# Shaping a nanobody against an IDEAL domain protein

A glutamate near the end of a helix stood out in this site on an IDEAL domain-containing protein from Bacillaceae, with three residues of the starting nanobody gathered around it. All structures and outcomes here were computed rather than measured, with each effect judged from a model's assessment of the interface.

Target sequence: MQAEHFKIKGMEQQFVEFRYMEYNILLTRFEKIRVESSSEEARFLYFIYIFRKENKVVGKNQDKQTFNIICFNRVYHTYNEFMQNIDAILSEYILDEEELWKCLKLAKKLNPDYIRKLMNKE

Starting nanobody: QVQLQESGGGLVQAGGSLRLSCAASGTIFSIYSFGWYRQAPGKERELVAGINTRGRTTYADSVKSRFTISRDNAKNTVYLQMNSLKPEDTAVYYCAAQIFRGGFKKYWGQGTQVTVSS

Predicted complex (target, then binder):
């Protein structure tokens, strides 16, 4: 994977946030800026981030501060590669079958062809 | 088929400790995630602690810092160390093994009773 510089602006990125036990699961699609090609690999990145929050009392006034502890993260370059990998990853963290299927259903919203596939009823 | 056998349950005074064991057989232990669940009378079964194939753990808020799940791949055994036990921890405790491979599969043990007296 080549390292790239991104400027992510107007970032209403497509993302899904799902919570299970202490885990927060963030699934995101980012569109790369200044992409000349229409190919998916040139236009999008897909991320999975799994983290837990840890609260700590800090400072003289005993203010609470929340820290994110990263449990897993990985980037994928196509929707298909992303979906082929995240089911096994998520099953390591979501131990209830109904919750796992719910999270995977939400992940399908990251499909760049979402509206076209809905119109084809697939 | 995965077969799971729990042991280590019993009667204990509040503040005490117990260690539950779950021996797994009939499959490759290392490819499964495991969970300890509990069910008190009249209540739904709830996940108490889980451990994935890479040893990463999760805990219900009600048991966090008091309970520790671990796995010993050499002995094909999952443990639940329960410290600082409270009467509200009284329940039947179940071991479960799960895998996502061509679909979600889950296997349950028979359960072991834990009773915490005041």
């Amino acid at each position: 994977m080549q390292a790239e510089h991104f400027k992510i602006k107007g970032m209403e990125q497509q993302f899904v946030e799902f919570r299970y036990m202490e885990y927060n699961i963030l699934l995101t699609r980012f569109e790369k800026i200044r992409v000349e090609s229409s190919s998916e690999e040139a236009r999008f990145l897909y991320f999975i981030y799994i983290f837990r929050k840890e609260n700590k009392v800090v400072g003289k006034n005993q203010d609470k501060q929340t820290f994110n502890i990263i449990c897993f993260n990985r980037v994928y370059h196509t929707y298909n590669e992303f979906m082929q990998n995240i089911d096994a990853i998520l099953s390591e963290y979501i131990l209830d079958e109904e919750e796992l299927w719910k999270c995977l259903k939400l992940a399908k919203k990251l499909n760049p062809d979402y509206i076209r596939k809905l119109m084809n009823k697939e | 088929q995965v077969q799971l056998q729990e042991s280590g349950g019993g009667l204990v005074q509040a503040g005490g400790s117990l260690r539950l064991s779950c021996a797994a057989s009939g499959t490759i232990f290392s490819i499964y995630s495991f969970g300890w669940y509990r069910q008190a009378p009249g209540k739904e079964r709830e996940l108490v602690a889980g451990i994935n194939t890479r040893g990463r753990t999760t805990y219900a808020d009600s048991v966090k810092s008091r309970f520790t799940i671990s796995r010993d791949n050499a002995k094909n055994t999952v443990y639940l160390q329960m410290n600082s036990l409270k009467p509200e921890d009284t329940a039947v405790y179940y071991c479960a093994a799960q895998i996502f491979r061509g679909g979600f599969k889950k296997y349950w043990g028979q359960g072991t009773q834990v009773t915490v007296s005041s």

With each chain numbered sequentially, that glutamate was target E92, met by binder S33 in CDR1 and N52 and T53 in CDR2. Binder residues 56 to 59 lay along target E22, Y23, C71 and Y93. Target L95 was surrounded by binder Y37, L47, Q98 and K106, while F100 and F104 in CDR3 rested on the helices flanking it.

Each variant carried one or more swaps in the binder and was compared with the baseline, the best design up to that point.

Variant 1. T53->V/F104->Y gave a predicted loss. The threonine had hydrogen-bonded to target E92, and the phenylalanine had rested against target E97 and L100. One swap removed a hydroxyl and the other added one, but the complex could not be modelled reliably enough to show which mattered.

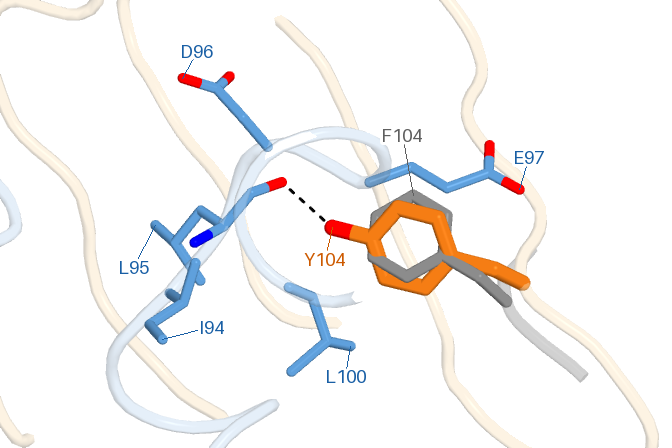
F104->Y near target L95, E97 and L100, with the old side chain gray, the new one orange and target residues blue. These views use one predicted model apiece and draw its polar contacts as dashes; the text goes by what most predictions agree on, which may be fewer bonds.

Variant 2. R56->I/F104->R/K106->Y was predicted to be damaging. Binder R56 had lain against target C71 and Y93, F104 had covered target E97 and L100, and K106 had hydrogen-bonded to the backbone of target L95. Where their replacements sat was uncertain.

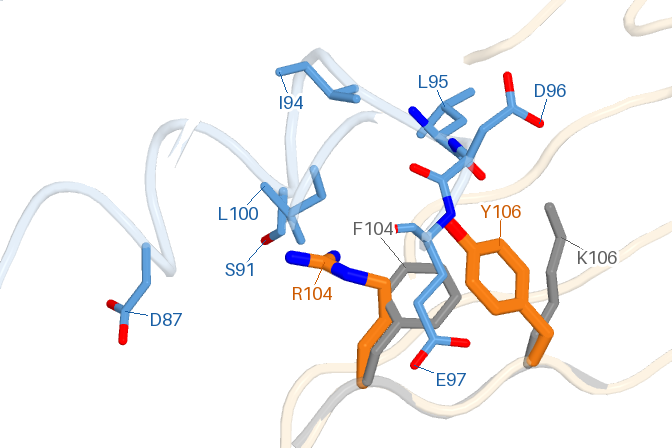
F104->R/K106->Y overlaid on the baseline pose, near target L95, E97 and L100.

Variant 3. For N52->R/Y59->F/F100->I, the prediction was a loss. The swaps changed a neighbor of target E92, a backbone partner of target E22, and the ring spanning target D87, A88, S91, L100 and W101. No dependable arrangement emerged to separate their effects.

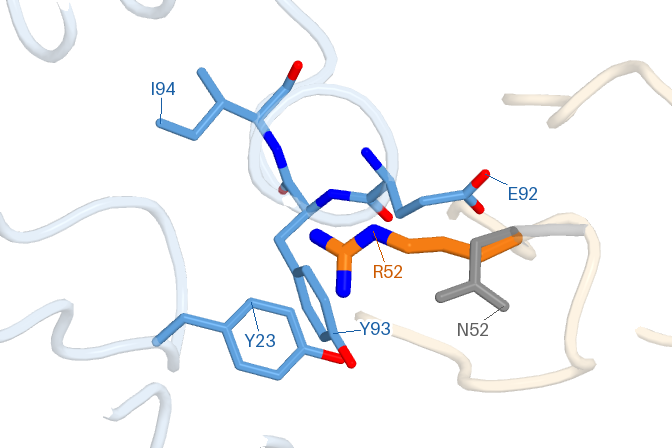
N52->R overlaid on the baseline pose, near target Y23, E92 and Y93.

Variant 4. F34->W/T53->K/F104->M brought a predicted loss. Binder F34 had only grazed target L95, whereas T53 and F104 had established contacts. A lysine might seem a natural partner for acidic target E92, but the model found no convincing placement for this combination.

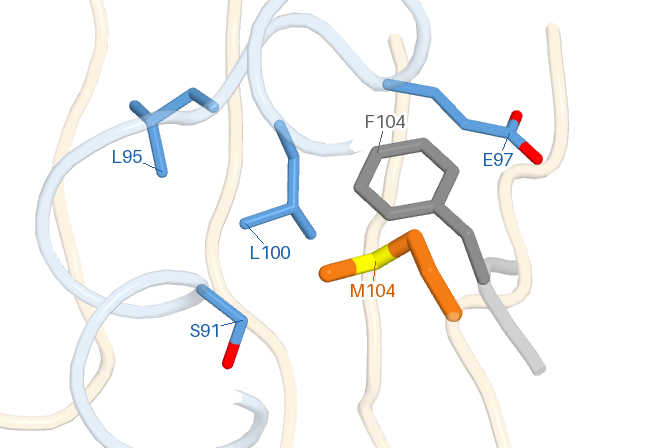
F104->M beside target S91, L95, E97 and L100.

Variant 5. T53->I/T58->F/K106->L was predicted to be damaging. Hydrophobic side chains replaced polar ones at positions that had hydrogen-bonded to target E92, E22 and L95, respectively. Losing those bonds was a plausible cause, though the new geometry was too uncertain to confirm it.

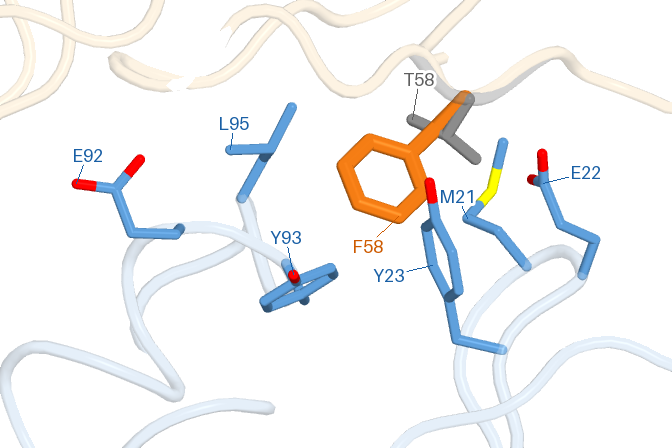
T58->F overlaid on the baseline pose, near target M21, E22 and Y23.

Variant 6. Y59->R produced a predicted gain and became the baseline. The tyrosine had bonded through its backbone to target E22. The arginine only brushed target M21 and E22, while neighboring binder T58 gained contact with M21. A positive charge near the glutamate may have helped, but the contacts did not clearly explain the gain.

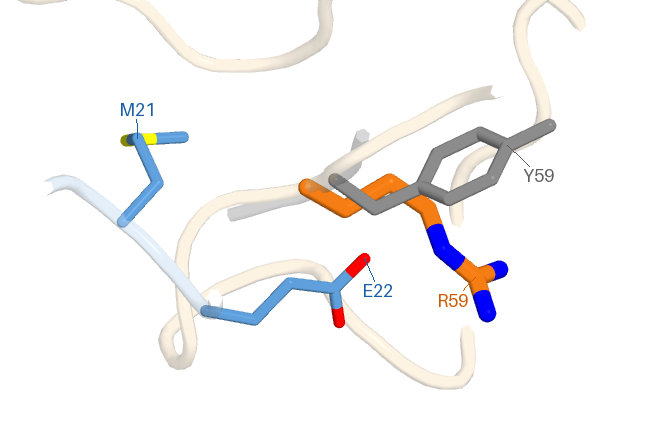
Y59->R beside target M21 and E22.

Variant 7. R56->N/Q98->I/F104->Q gave a large predicted gain, and all three swaps were carried forward. Binder R56 had sat close to the like charge of target R52. Neutral N56 kept the contacts with target Y23 and C71 and added hydrogen bonds to Y23 and Y93.

In CDR3, I98 stayed against target L95 but gave up the glutamine's bonds to the backbone of target S91 and I94. Binder Q104, replacing a ring that had only packed, took those over and also bonded to the target's S91 side chain and E97 backbone. Binder F100 lost touch with target L100 and W101. Less repulsion and more hydrogen bonding probably helped, though no swap was tested alone.

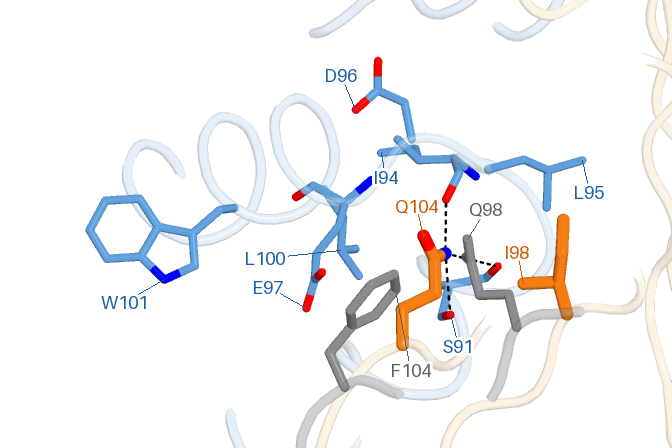
Q98->I/F104->Q beside target S91, I94, L95 and E97.

Variant 8. T58->R/F100->Y led to a large predicted loss. The arginine reached the backbone of target E92 and Y93, and the tyrosine added a hydrogen bond to target D87. However, binder T58's bond to target E22 disappeared, as did binder T53's backbone bond to E92. The new contacts apparently could not make up for a disturbed CDR2.

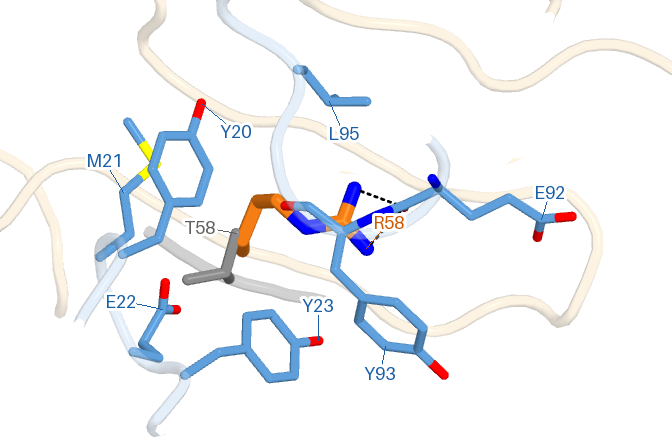
T58->R among target M21, E22, Y23, E92 and Y93.

Variant 9. F34->L/N52->F/K106->V was predicted to be severely damaging. Binder N52 and K106 had hydrogen-bonded to the target backbone at E92 and L95, which their hydrophobic replacements could not do, while F34 had been peripheral. Without a trustworthy structure, that explanation remained tentative.

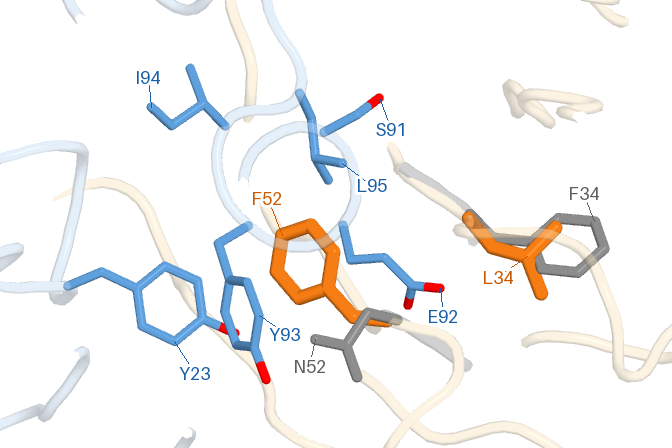
F34->L/N52->F overlaid on the baseline pose, near target E92, Y93 and L95.

Variant 10. S33->M came out as a predicted loss. The serine had lightly touched target E92 and L95, and methionine pressed against target S91 and E92. Elsewhere, binder L47 left target Y20, and target E22 lost a hydrogen bond from binder T58 and a salt bridge that R59 had by then formed. The longer side chain may have nudged the binder out of position.

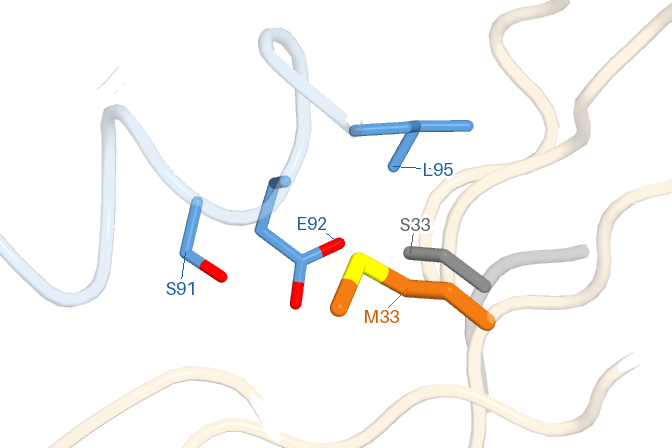
S33->M beside target S91, E92 and L95.

Variant 11. A large predicted loss followed F100->N. Asparagine still touched target D87, A88 and S91, and even added hydrogen bonds to D87 and S91. Yet binder T58 and R59 lost bonds to target E22, and binder Q104 lost one to S91. The broad ring seemed to seat the binder on this helix better than a small polar group did.

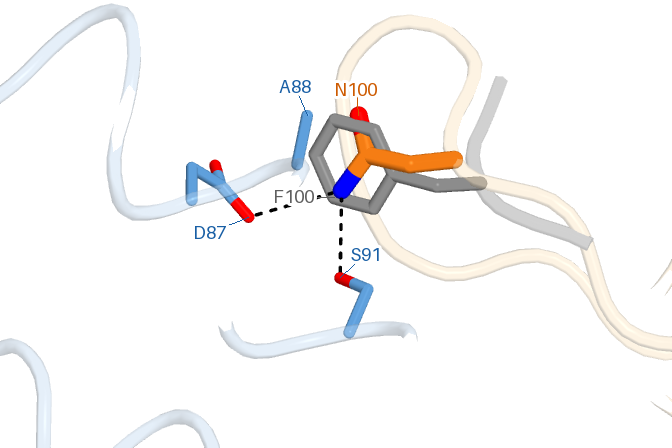
F100->N beside target D87, A88 and S91.

Variant 12. G50->Y/T58->Y/F100->H was predicted to be highly damaging. Tyrosines replaced a glycine that skimmed target L95 and a threonine fitted against target M21, E22 and Y23, while the ring on the target helix became more polar. Crowding was plausible, but the model could not place the binder with confidence.

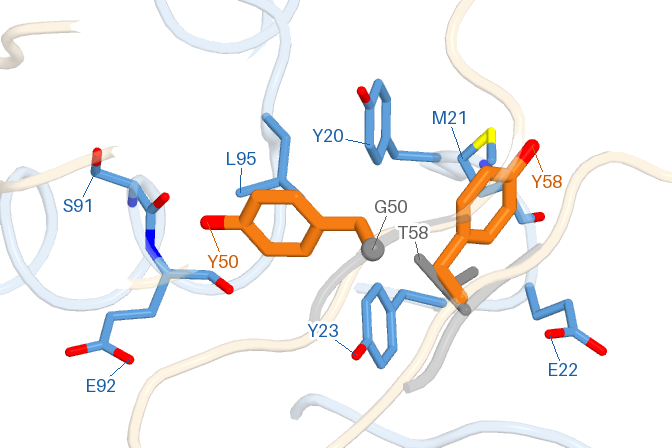
G50->Y/T58->Y overlaid on the baseline pose, near target M21, Y23 and L95.

Variant 13. On its own, T58->H caused a large predicted loss. Histidine kept the contacts with target M21 and Y23 and reached L95, but lacked the threonine's bond to the E22 backbone. Backbone bonds from binder T53 to target E92 and from binder R59 to target E22 also vanished, suggesting that this position needed a compact side chain.

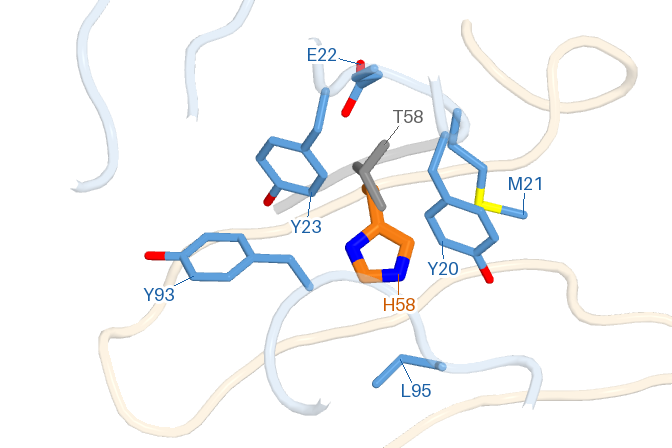
T58->H among target M21, E22, Y23 and L95.

Variant 14. I31->S/S33->T was predicted to be advantageous, and the pair joined the baseline. Where serine had made only glancing contact, T33 hydrogen-bonded to target E92 and nestled against E92 and L95, plausibly because it kept a hydroxyl while adding a methyl. Binder Q104 shifted from target L95 and E97 toward S91. Position 31 had no lasting target contact either way, though an indirect contribution remained possible.

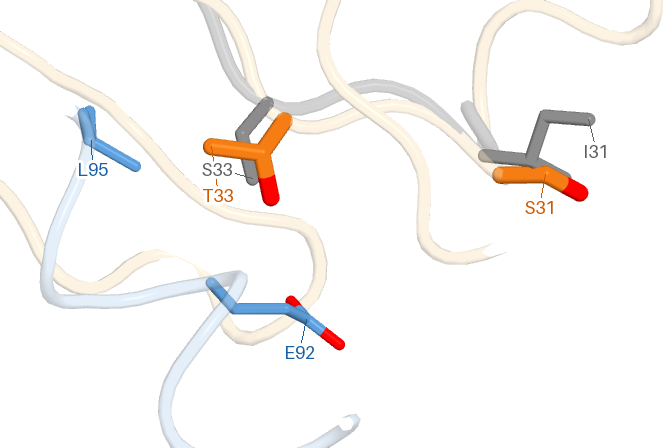
I31->S/S33->T with target E92 and L95.

Variant 15. N52->V/R59->H/I98->F resulted in a large predicted loss. The swaps removed the amide bonded to target E92, replaced the arginine salt-bridged to target E22, and added bulk beside target L95. Any of these could have hurt, and the modelled complex was too uncertain to decide.

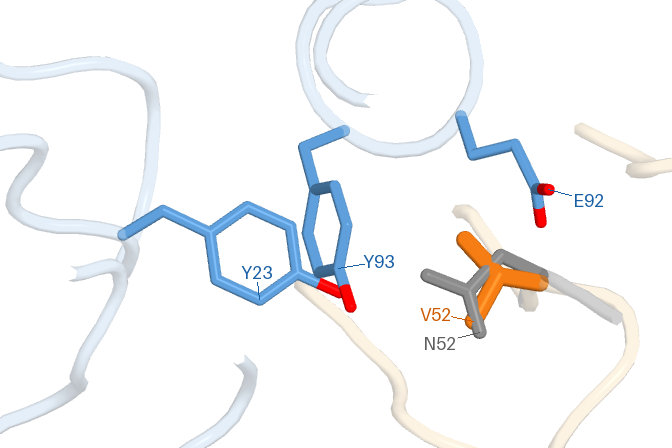
N52->V overlaid on the baseline pose, near target Y23, E92 and Y93.

Variant 16. S31->I/R54->S/I98->L was predicted to be damaging. Binder R54 had leaned on target F72, whereas the short serine merely grazed target E92. Leucine preserved the contact with target L95, but binder T33 lost its hold on E92. The losses at F72 and E92 were likely contributors, although no single swap could be blamed.

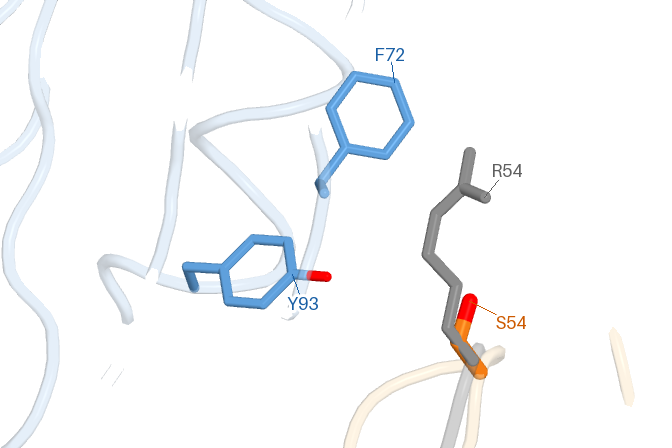
R54->S beside target F72 and Y93.

Variant 17. N52->V alone gave a predicted loss. Valine lay against target E92 and Y93 but could not reproduce the asparagine's hydrogen bond to the E92 backbone. Binder T33 and T53 each lost a bond to that glutamate too, so N52 appeared to organize the whole cluster.

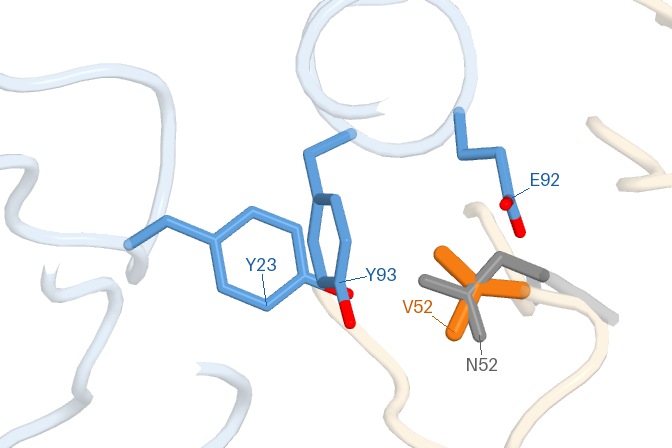
N52->V beside target Y23, E92 and Y93.

Variant 18. With T33->P/F34->H/Q104->Y, the predicted loss was large. Proline touched target E92 without hydrogen-bonding, and position 34 stayed marginal. The tyrosine lay along target L95, D96, E97 and L100, trading the glutamine's bonds to S91 and I94 for one to the L95 backbone. Binder N56 also lost contact with target Y23 and C71, hinting at a wider shift.

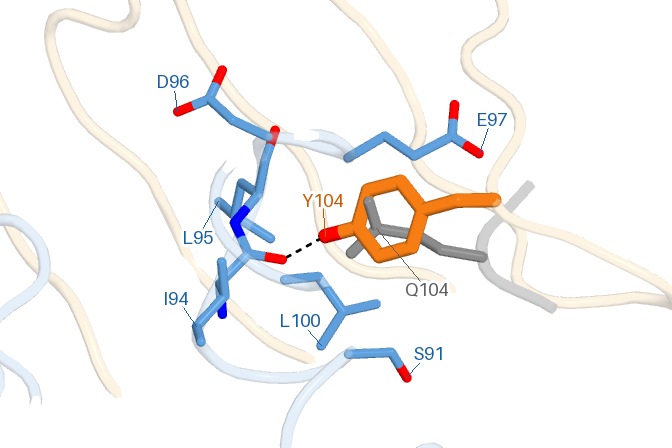
Q104->Y beside target S91, I94, L95, E97 and L100.

The best design was variant 14, a large predicted gain over the start. It carried I31->S/S33->T/R56->N/Y59->R/Q98->I/F104->Q, and its interface was modelled with confidence.

Final nanobody: QVQLQESGGGLVQAGGSLRLSCAASGTIFSSYTFGWYRQAPGKERELVAGINTRGNTTRADSVKSRFTISRDNAKNTVYLQMNSLKPEDTAVYYCAAIIFRGGQKKYWGQGTQVTVSS

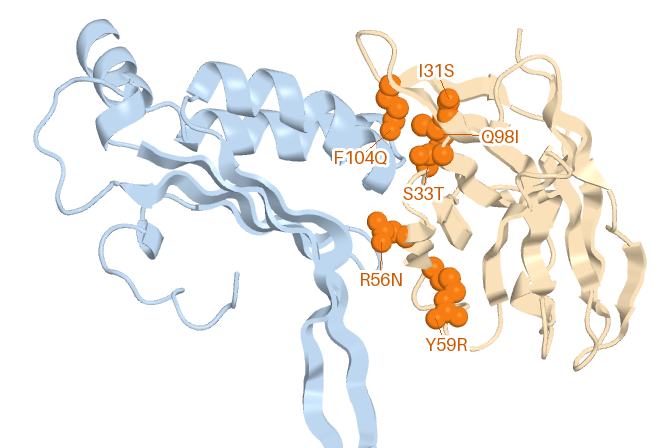
The final complex, with the target pale blue, the binder pale orange and side chains that differ from the start as orange spheres.

The predictions favored small polar side chains around target E92, supplied by binder T33, N52 and T53. Along target M21 to Y23, they favored neutral N56, a backbone bond from T57 and compact T58, with binder R59 and K64 offering positive charge to target E22. Target L95 was met by hydrophobic binder L47 and I98, and its backbone by Y37 and K106. In CDR3, the preferred design laid aromatic F100 on target D87, A88 and S91, and used the Q104 amide to bond to target S91 and I94.

The clearest things to avoid, judging from single swaps, were histidine at binder position 58, asparagine at 100, methionine at 33 and valine at 52. Evidence against changing binder T53, R54 or K106 came only from combined swaps. Above all, the predictions favored keeping the hydrogen bonds to target E22 and E92 intact together, since new local contacts repeatedly failed to make up for losing them.